# Side-chain swaps in a minibinder against a DUF3553 protein

The starting design is an 87-residue minibinder that sets two helices and a strand against its target, a DUF3553 domain-containing protein from a Deltaproteobacteria bacterium.

Target sequence: MEKRRFYLKPGDHVMHRRYPEWGVGKVLELWKGNLPGGSAYVKVIFADGKVRVFDNNSDSSTYWGKVGLIKIKEGD

Starting binder: SERKKRIRRIKKRAALLIRIIREGPAESVILADLAQFFSEASGKEVGIEMSSDGTIDIIIGDKRHTIRSSKLAEEAIELVEKFVASL

The two are predicted to dock like this:
Amino acid sequence: MEKRRFYLKPGDHVMHRRYPEWGVGKVLELWKGNLPGGSAYVKVIFADGKVRVFDNNSDSSTYWGKVGLIKIKEGD
Amino acid sequence: SERKKRIRRIKKRAALLIRIIREGPAESVILADLAQFFSEASGKEVGIEMSSDGTIDIIIGDKRHTIRSSKLAEEAIELVEKFVASL
């Protein structure tokens, strides 16, 4: 059971409040690194063609929800 | 001192990270470990951007470091070593 209020999953759509020029992003994958004490991470492909990596640990000061990434609703 | 203890901790974390990278993990794992390491060690916001031309930008605060995905392990290790040398 995760402690996070909201979570991302592959296929979710996002946008960044501070960088609207990136366009709509789509979540590709979530994973953890191998470095001990590691956090979860999320990889997102944005409409500008770039893939960006965000912190998915809600306790982190750099957690995606704290740096401006927003989960958005998608129509079918 | 607290600063010396912090630097010693960073150096231990860097050595561990380099060993992990040399074991040949997947690209995504290397990027996750780099982001974690630089966030902890610098205390700054860390960003990673991957472009279709095969470049990967590691952004630490306001400084951008470009490395090649085809040489990710080698260039990631060099970046970590340069950071540690500057402490």
């Amino acid at each position: 059971m995760e402690k996070r209020r909201f979570y991302l999953k592959p296929g979710d759509h996002v946008m960044h409040r501070r960088y609207p020029e990136w366009g709509v992003g789509k979540v590709l994958e979530l994973w953890k690194g191998n470095l001990p004490g590691g956090s979860a991470y999320v990889k997102v492909i944005f409409a500008d063609g770039k893939v960006r990596v965000f912190d998915n640990n809600s306790d982190s000061s750099t957690y995606w929800g704290k740096v401006g990434l927003i989960k958005i609703k998608e129509g079918d | 001192s607290e600063r010396k203890k912090r630097i010693r901790r960073i150096k231990k974390r860097a050595a561990l990270l380099i060993r992990i990278i040399r074991e040949g993990p997947a690209e995504s794992v290397i990027l996750a470990d780099l982001a974690q390491f630089f966030s902890e060690a610098s205390g700054k916001e860390v960003g990673i951007e991957m472009s279709s031309d095969g470049t990967i930008d590691i952004i630490i605060g306001d400084k951008r470091h470009t490395i090649r995905s085809s040489k990710l392990a080698e260039e990631a290790i060099e970046l970590v070593e340069k950071f540690v040398a500057s402490l």

From the binder's first helix, Arg13, Leu16 and Ile20 gather around Leu35 in a target loop. The second helix runs along that loop and across target Trp31 and Tyr41, while binder residues 48 to 50 pair with the target strand carrying Val51 and Val53. All structures and effects here are computed predictions, untested by experiment.

Each candidate is built on and compared with the baseline, meaning the best design so far.

## 1. Ser28Gln

Binder Ser28, in the second helix, rests on target Trp31, hydrogen-bonds to it through the backbone, and also bonds to target Lys43. Introducing Ser28Gln decreases predicted affinity. Glutamine still touches Trp31 but makes neither hydrogen bond, which probably outweighs a new salt bridge from binder Glu45 to target Arg18. The starting design remains the baseline.

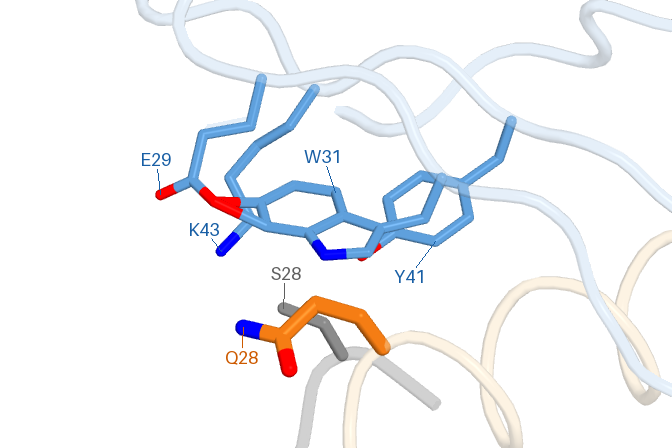
Ser28Gln, with the old side chain gray, the new one orange, and target Glu29, Trp31, Tyr41 and Lys43 blue. Dashes in these pictures mark polar contacts in a single prediction; the text counts only contacts that most of the models share.

## 2. Leu16Tyr

Binder Leu16 lies against target Leu35 and Pro36. With Leu16Tyr, the model suggests, the binder may well bind less avidly. Tyrosine reaches the same partners, while elsewhere some polar contacts appear and binder Ser28 loses its bond to target Lys43. Leucine may simply fit this nonpolar patch better, though the contacts give no clear cause.

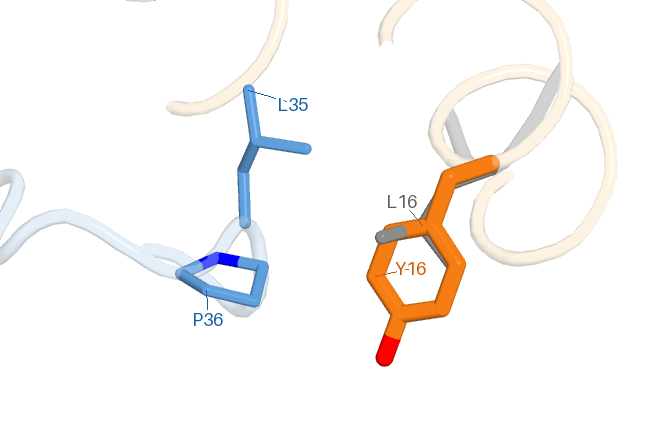
Leu16Tyr beside target Leu35 and Pro36.

## 3. Pro25Leu, Ala32Ile and Glu49Tyr

Binder Pro25 grazes target Asn34, Ala32 sits against target Trp31 and Tyr41, and Glu49 forms salt bridges with target Lys50 and Arg52. With these swaps, the binder's predicted hold loosens sharply, and no reliable pose emerges. Crowding at position 32 and lost charge pairing at 49 are both plausible, but their effects cannot be separated.

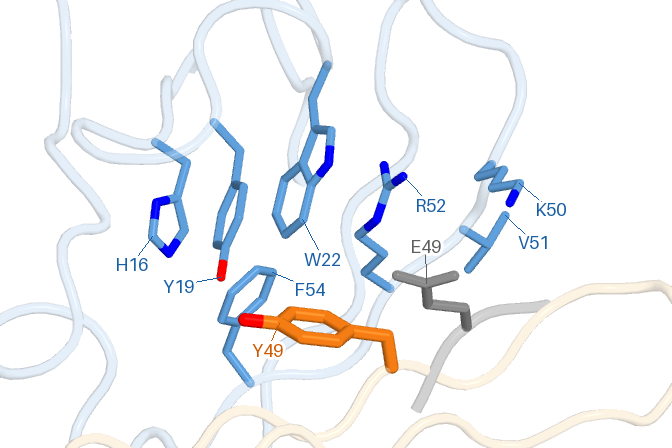
Glu49Tyr with nearby target residues, including Trp22, Lys50 and Arg52.

## 4. Ile20Tyr, Ala32Glu and Glu45Tyr

Binder Ile20 contacts target Asn34 and Leu35, Ala32 faces the target's aromatic pair, and Glu45 only brushes target Val67. If these swaps go ahead, the baseline is expected to remain by far the better binder. The model cannot place this candidate with confidence. Burying a carboxylate against aromatic rings could be costly, although either tyrosine may contribute.

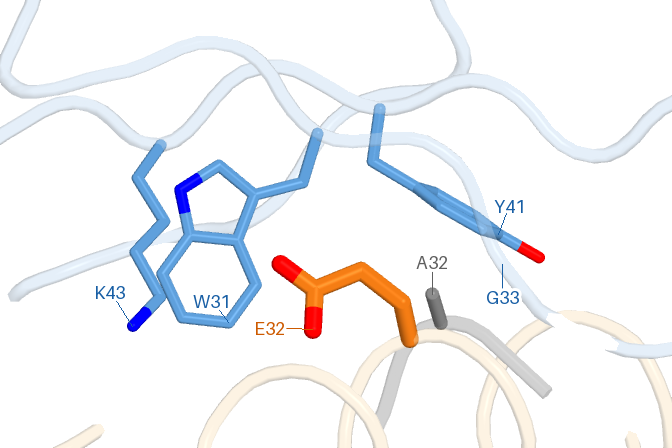
Ala32Glu with target Trp31, Gly33, Tyr41 and Lys43.

## 5. Ala32Tyr

Binder Ala32 tucks its methyl group against target Trp31 and Tyr41, and its backbone bonds to Tyr41. Here Ala32Tyr lowers predicted binding. The new ring touches both aromatics and target Val53, but the backbone bond disappears, and binder Ser28 loses its contacts with target Trp31 and Lys43. The extra bulk seems to shift the helix out of its seat.

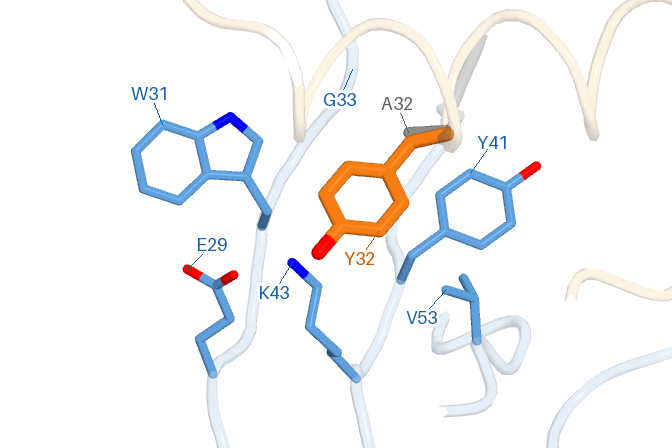
Ala32Tyr among target residues including Trp31, Tyr41, Lys43 and Val53.

## 6. Ile48Trp

Binder Ile48 pairs backbone to backbone with target Val53 and also leans against it. Introducing Ile48Trp greatly decreases computed affinity and leaves no trustworthy pose. Isoleucine's beta-branched shape suits a strand, and the much larger indole probably cannot fit where the strands meet.

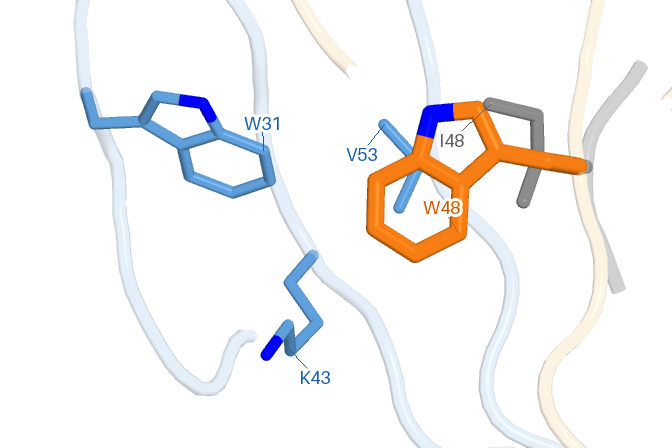
Ile48Trp with target Trp31, Lys43 and Val53.

## 7. Met50Phe

Binder Met50 continues the strand pairing, bonding to the backbone of target Val51 and resting against that residue. With Met50Phe, the modelled binder may well bind less avidly. The ring extends to target Trp31 and Lys43, but the backbone bond to Val51 goes, as does binder Ser28's bond to Lys43. Wider contact apparently fails to pay for disturbed strand pairing.

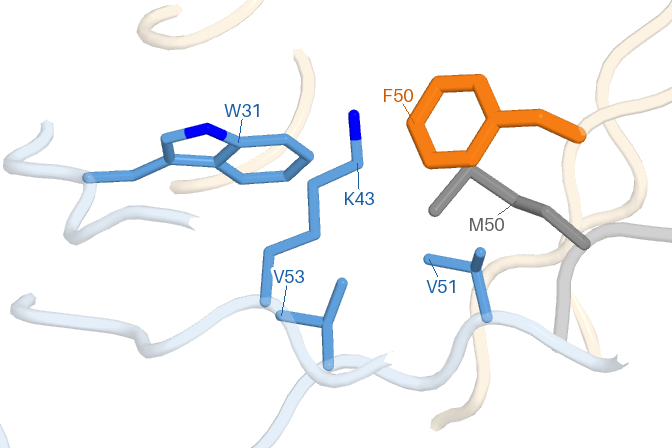
Met50Phe with target Trp31, Lys43, Val51 and Val53.

## 8. Ala32Gln, Ala35Gln and Glu45Asp

Binder Ala32 and Ala35 both touch target Tyr41, while Glu45 skims target Val67. With these swaps, the computed hold on the target loosens greatly, and the binding geometry becomes uncertain. A larger residue at 32 is again a suspect, given candidate 5, but the accompanying swaps could share the blame.

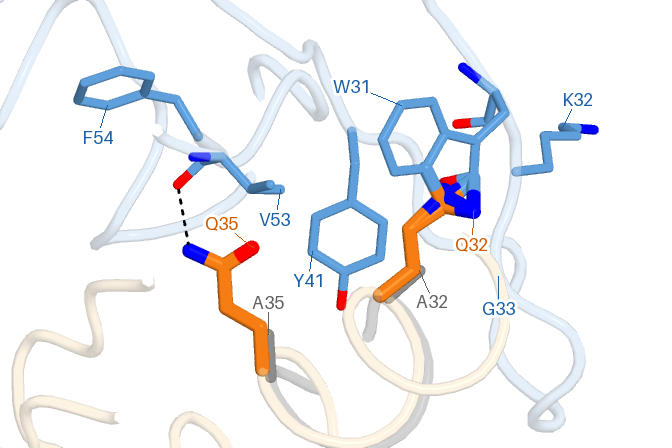
Ala32Gln and Ala35Gln near target Trp31, Tyr41 and Val53.

## 9. Ile48Leu

This swap keeps the size of binder Ile48, the partner of target Val53, and moves its branch point. If Ile48Leu goes ahead, the baseline is predicted to stay the better binder. Leucine still touches Val53 but loses the backbone bond, and binder Ser28 lets go of target Lys43. Together with the tryptophan result, this suggests the position needs isoleucine's shape as well as its hydrophobicity.

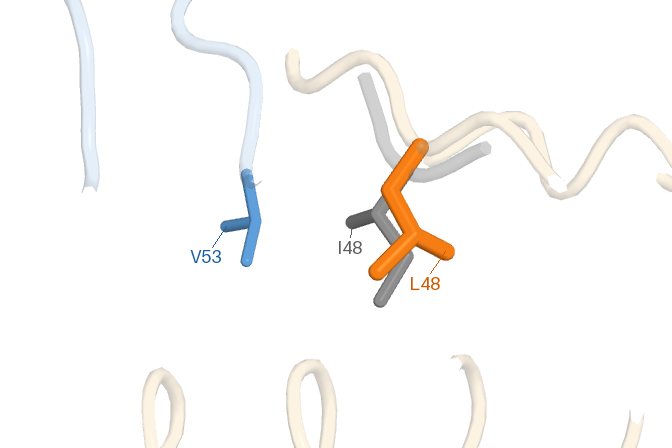
Ile48Leu beside target Val53.

## 10. Glu45Leu, Glu49Val and Met50Asp

Binder Glu45 has only marginal contact with target Val67, Glu49 pairs with target Lys50 and Arg52, and Met50 covers target Val51. Here the combination lowers modelled binding.

Leu45 finds target Thr62, Val49 touches Lys50 and Arg52 without salt bridges, and Asp50 keeps the backbone bond to Val51 without the packing. Binder Ser28 also loses target Lys43. Giving up both charge pairing and nonpolar cover along the strand is a likely cost, though no swap is isolated.

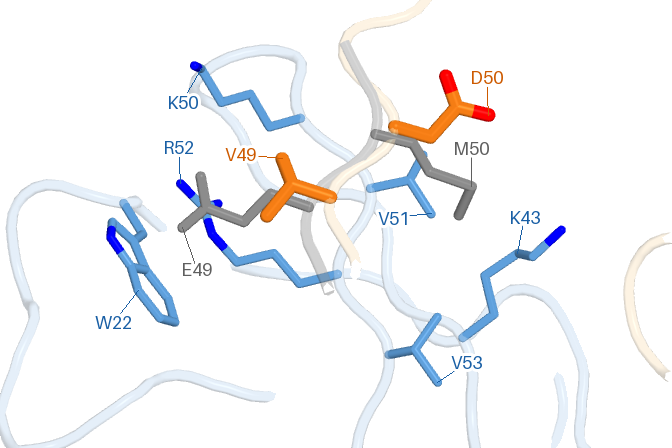
Glu49Val and Met50Asp near target Lys50, Val51, Arg52 and Val53.

## 11. Asp33Pro, Glu45Phe and Ile48Leu

Binder Asp33 hydrogen-bonds to the backbone of target Asn34 and Leu35, Glu45 lies at the fringe near target Val67, and Ile48 pairs with target Val53. Introducing these swaps decreases predicted affinity severely, with no dependable pose to inspect. Ile48Leu is already unfavorable alone, and proline may add to the damage by straining the helix and removing the carboxylate that holds the target loop.

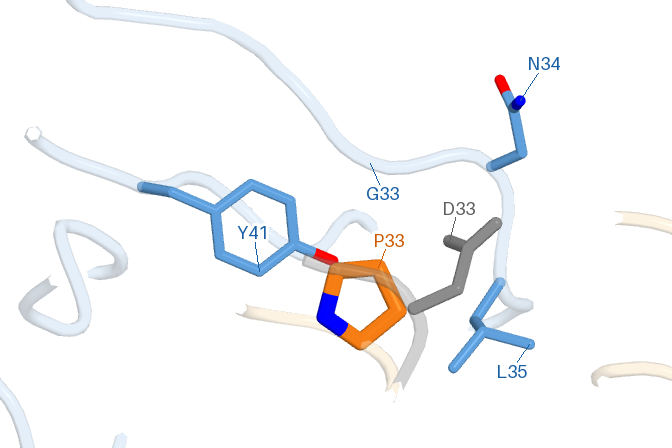
Asp33Pro with target Gly33, Asn34, Leu35 and Tyr41.

## 12. Ala32Leu

Binder Ala32, against target Trp31 and Tyr41, now changes alone to an aliphatic residue. With Ala32Leu, the prediction is that the binder may well bind far less avidly. The model finds no convincing placement. Leucine normally suits both helices and aromatic neighbors, so lack of room is the likeliest explanation, consistent with every candidate that enlarges this residue.

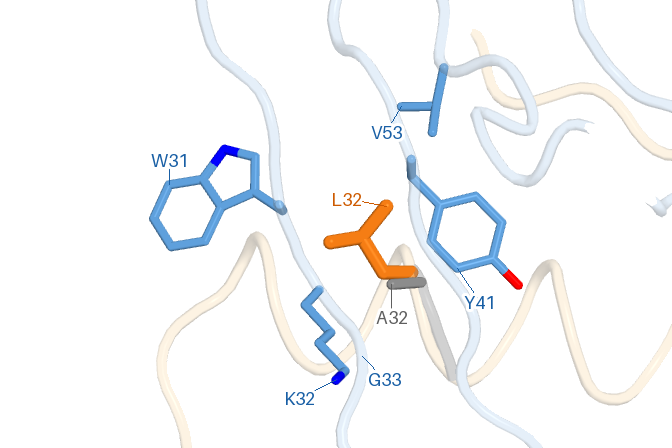
Ala32Leu near target Trp31, Gly33, Tyr41 and Val53.

## 13. Ser28Lys

Binder Ser28 contacts target Trp31 and hydrogen-bonds to target Lys43. With Ser28Lys, the predicted hold on the target tightens, and this becomes the baseline.

Lysine preserves both the packing and the backbone bond to Trp31, and trades the Lys43 bond for a salt bridge with target Glu29. Its methylene chain can lie along the indole while its charged tip meets the carboxylate, which probably explains its advantage over neutral glutamine. The Lys43 bond, so often lost earlier, is evidently replaceable.

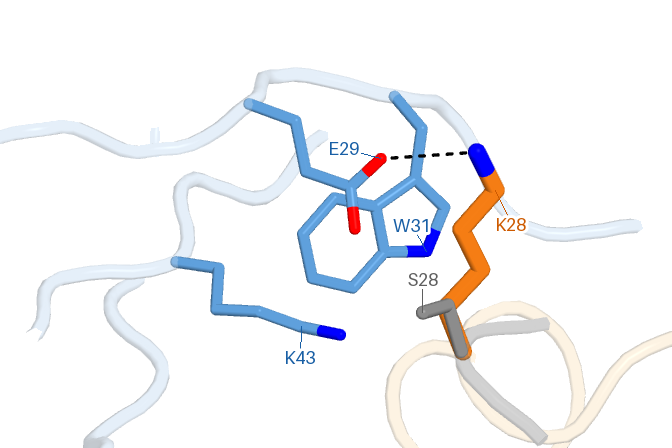
Ser28Lys with target Glu29, Trp31 and Lys43.

## 14. Lys28Tyr

Binder Lys28 now engages both target Glu29 and Trp31. If Lys28Tyr goes ahead, the baseline is expected to be much the better binder. Tyrosine touches Trp31 but loses the salt bridge and backbone bond. Trp31 also meets binder Leu31 in place of Ala32, suggesting that the helix sits differently. Lys28 stays.

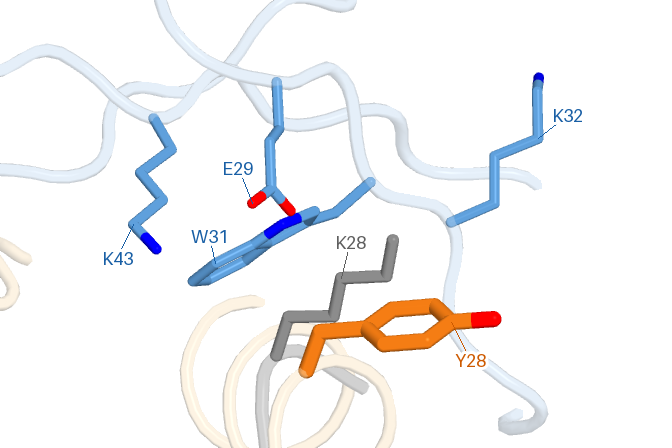
Lys28Tyr with target Glu29, Trp31, Lys32 and Lys43.

## 15. Ala35His, Gln36Lys and Met50Ile

In the baseline, binder Ala35 touches target Tyr41, and Met50 pairs with target Val51. Binder Gln36 lies against target Leu35 and Ser39, with hydrogen bonds to Pro36, Ser39 and Tyr41. Here the swaps raise predicted binding substantially, and all are carried into the new baseline.

His35 adds a hydrogen bond to Tyr41 while resting against it. Lys36 keeps the Leu35 contact and its own backbone bond to Tyr41, and now bonds to the backbone of target Gly37. Ile50 retains both pairing and packing with Val51, and neighboring binder Glu49 settles against target Lys50. A polar partner for the tyrosine, an amine for the loop backbone and a strand-favoring side chain could each help, but none can be credited alone.

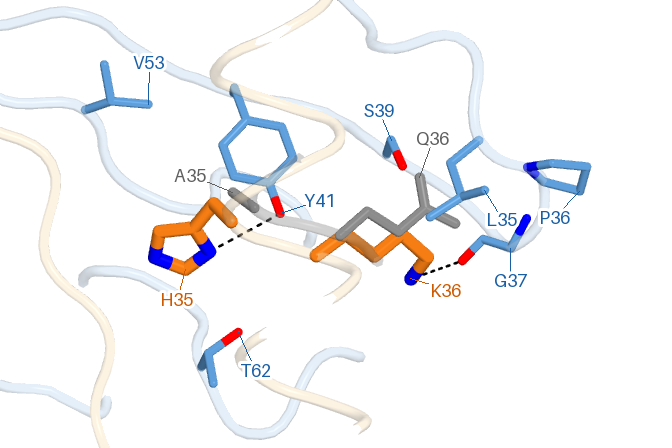
Gln36Lys and Ala35His near target Leu35, Gly37, Ser39 and Tyr41.

## 16. Lys36Val

Binder Lys36 touches target Leu35 and hydrogen-bonds to target Gly37 and Tyr41. Introducing Lys36Val leaves predicted affinity about unchanged, so the baseline keeps lysine. Valine drops those bonds and nestles against target Leu35, Gly38 and Tyr41. Either this packing compensates, or the bonds contribute little.

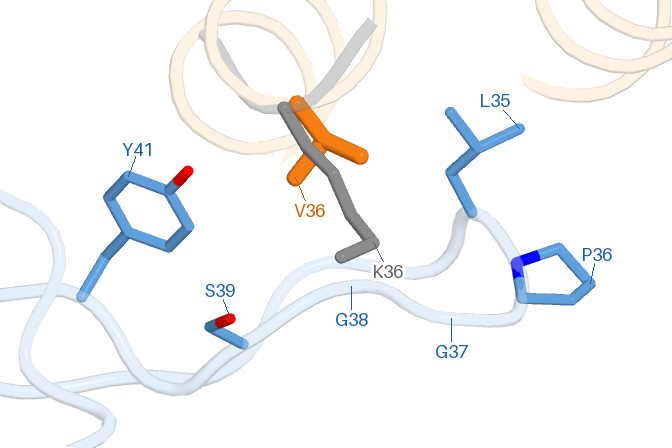
Lys36Val near target Leu35, Gly37, Gly38 and Tyr41.

## 17. Arg13Ile, Val29Asp and Glu49Trp

Binder Arg13 lies on target Leu35 and bonds to the Pro36 backbone, Val29 meets target Gly33 and Asn34, and Glu49 pairs with target Lys50 and Arg52. With these swaps, the modelled binder may well bind much less avidly. Its pose is too uncertain to read. Removing polar anchors while pressing a charge against the target loop could plausibly upset several parts of the interface at once.

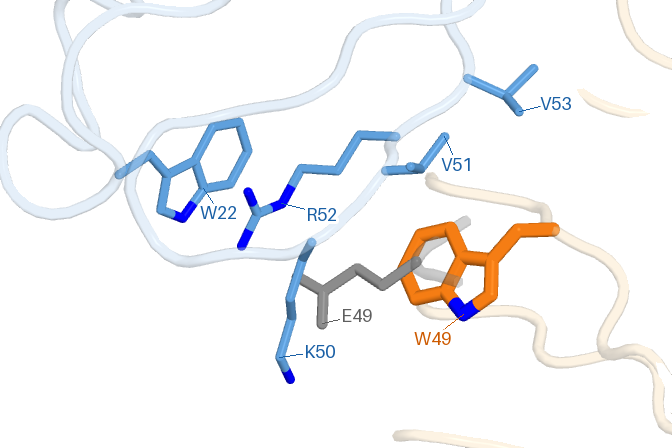
Glu49Trp, laid onto the earlier design's pose, near target Trp22, Lys50 and Arg52.

## 18. Val29Ala

Binder Val29 fits against target Gly33 and Asn34. With Val29Ala, the computed hold loosens, so valine stays. Alanine only skims those residues and target Trp31. Glycine has no side chain to offer, so the binder probably has to supply the volume that fills this space.

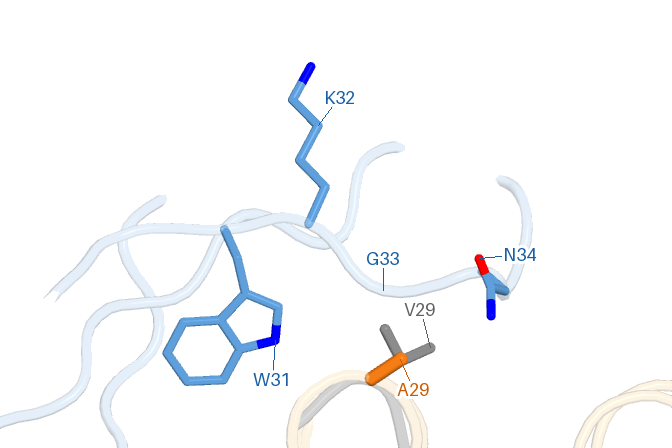
Val29Ala with target Trp31, Lys32, Gly33 and Asn34.

## The resulting design and what the target wants

The best design is candidate 15, which carries Ser28Lys, Ala35His, Gln36Lys and Met50Ile. It has a confidently modelled interface and is predicted to bind far better than the start.

Final binder: SERKKRIRRIKKRAALLIRIIREGPAEKVILADLHKFFSEASGKEVGIEISSDGTIDIIIGDKRHTIRSSKLAEEAIELVEKFVASL

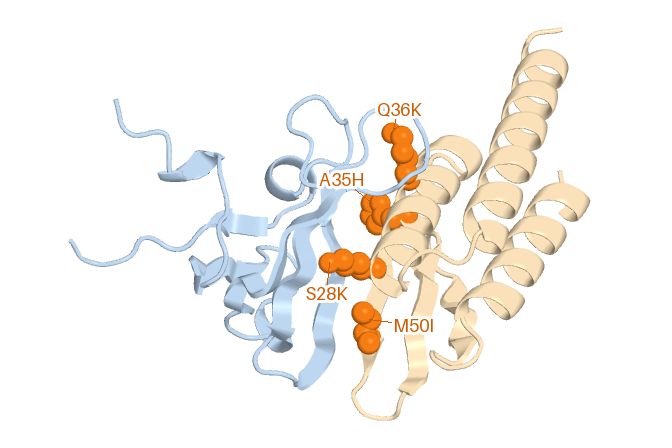
The whole final complex, with the target pale blue, the binder pale orange and side chains that differ from the start as orange spheres.

On the binder's second helix, the predictions favor lysine at 28 to span target Trp31 and Glu29, valine's bulk at 29, and a small alanine at 32 against target Trp31 and Tyr41. Histidine at 35, facing Tyr41, is favored as part of a combination, while 36 accepts lysine or valine. Binder Arg13, Leu16, Ile20 and Asp33 hold the target's Leu35 loop through nonpolar packing and bonds to its backbone, though only Leu16 is probed alone.

Along the strand, the predictions favor intact backbone pairing with target Val53 and Val51. The best design achieves it with isoleucines at 48 and 50, flanking a glutamate that complements target Lys50 and Arg52.

They argue against enlarging binder position 32, shrinking 29, putting glutamine at 28 or leucine at 48, and using the aromatic replacements tried at 16, 28, 48 and 50. A bigger side chain looks most useful when it reaches a matching partner while leaving the helix seated and the strands paired.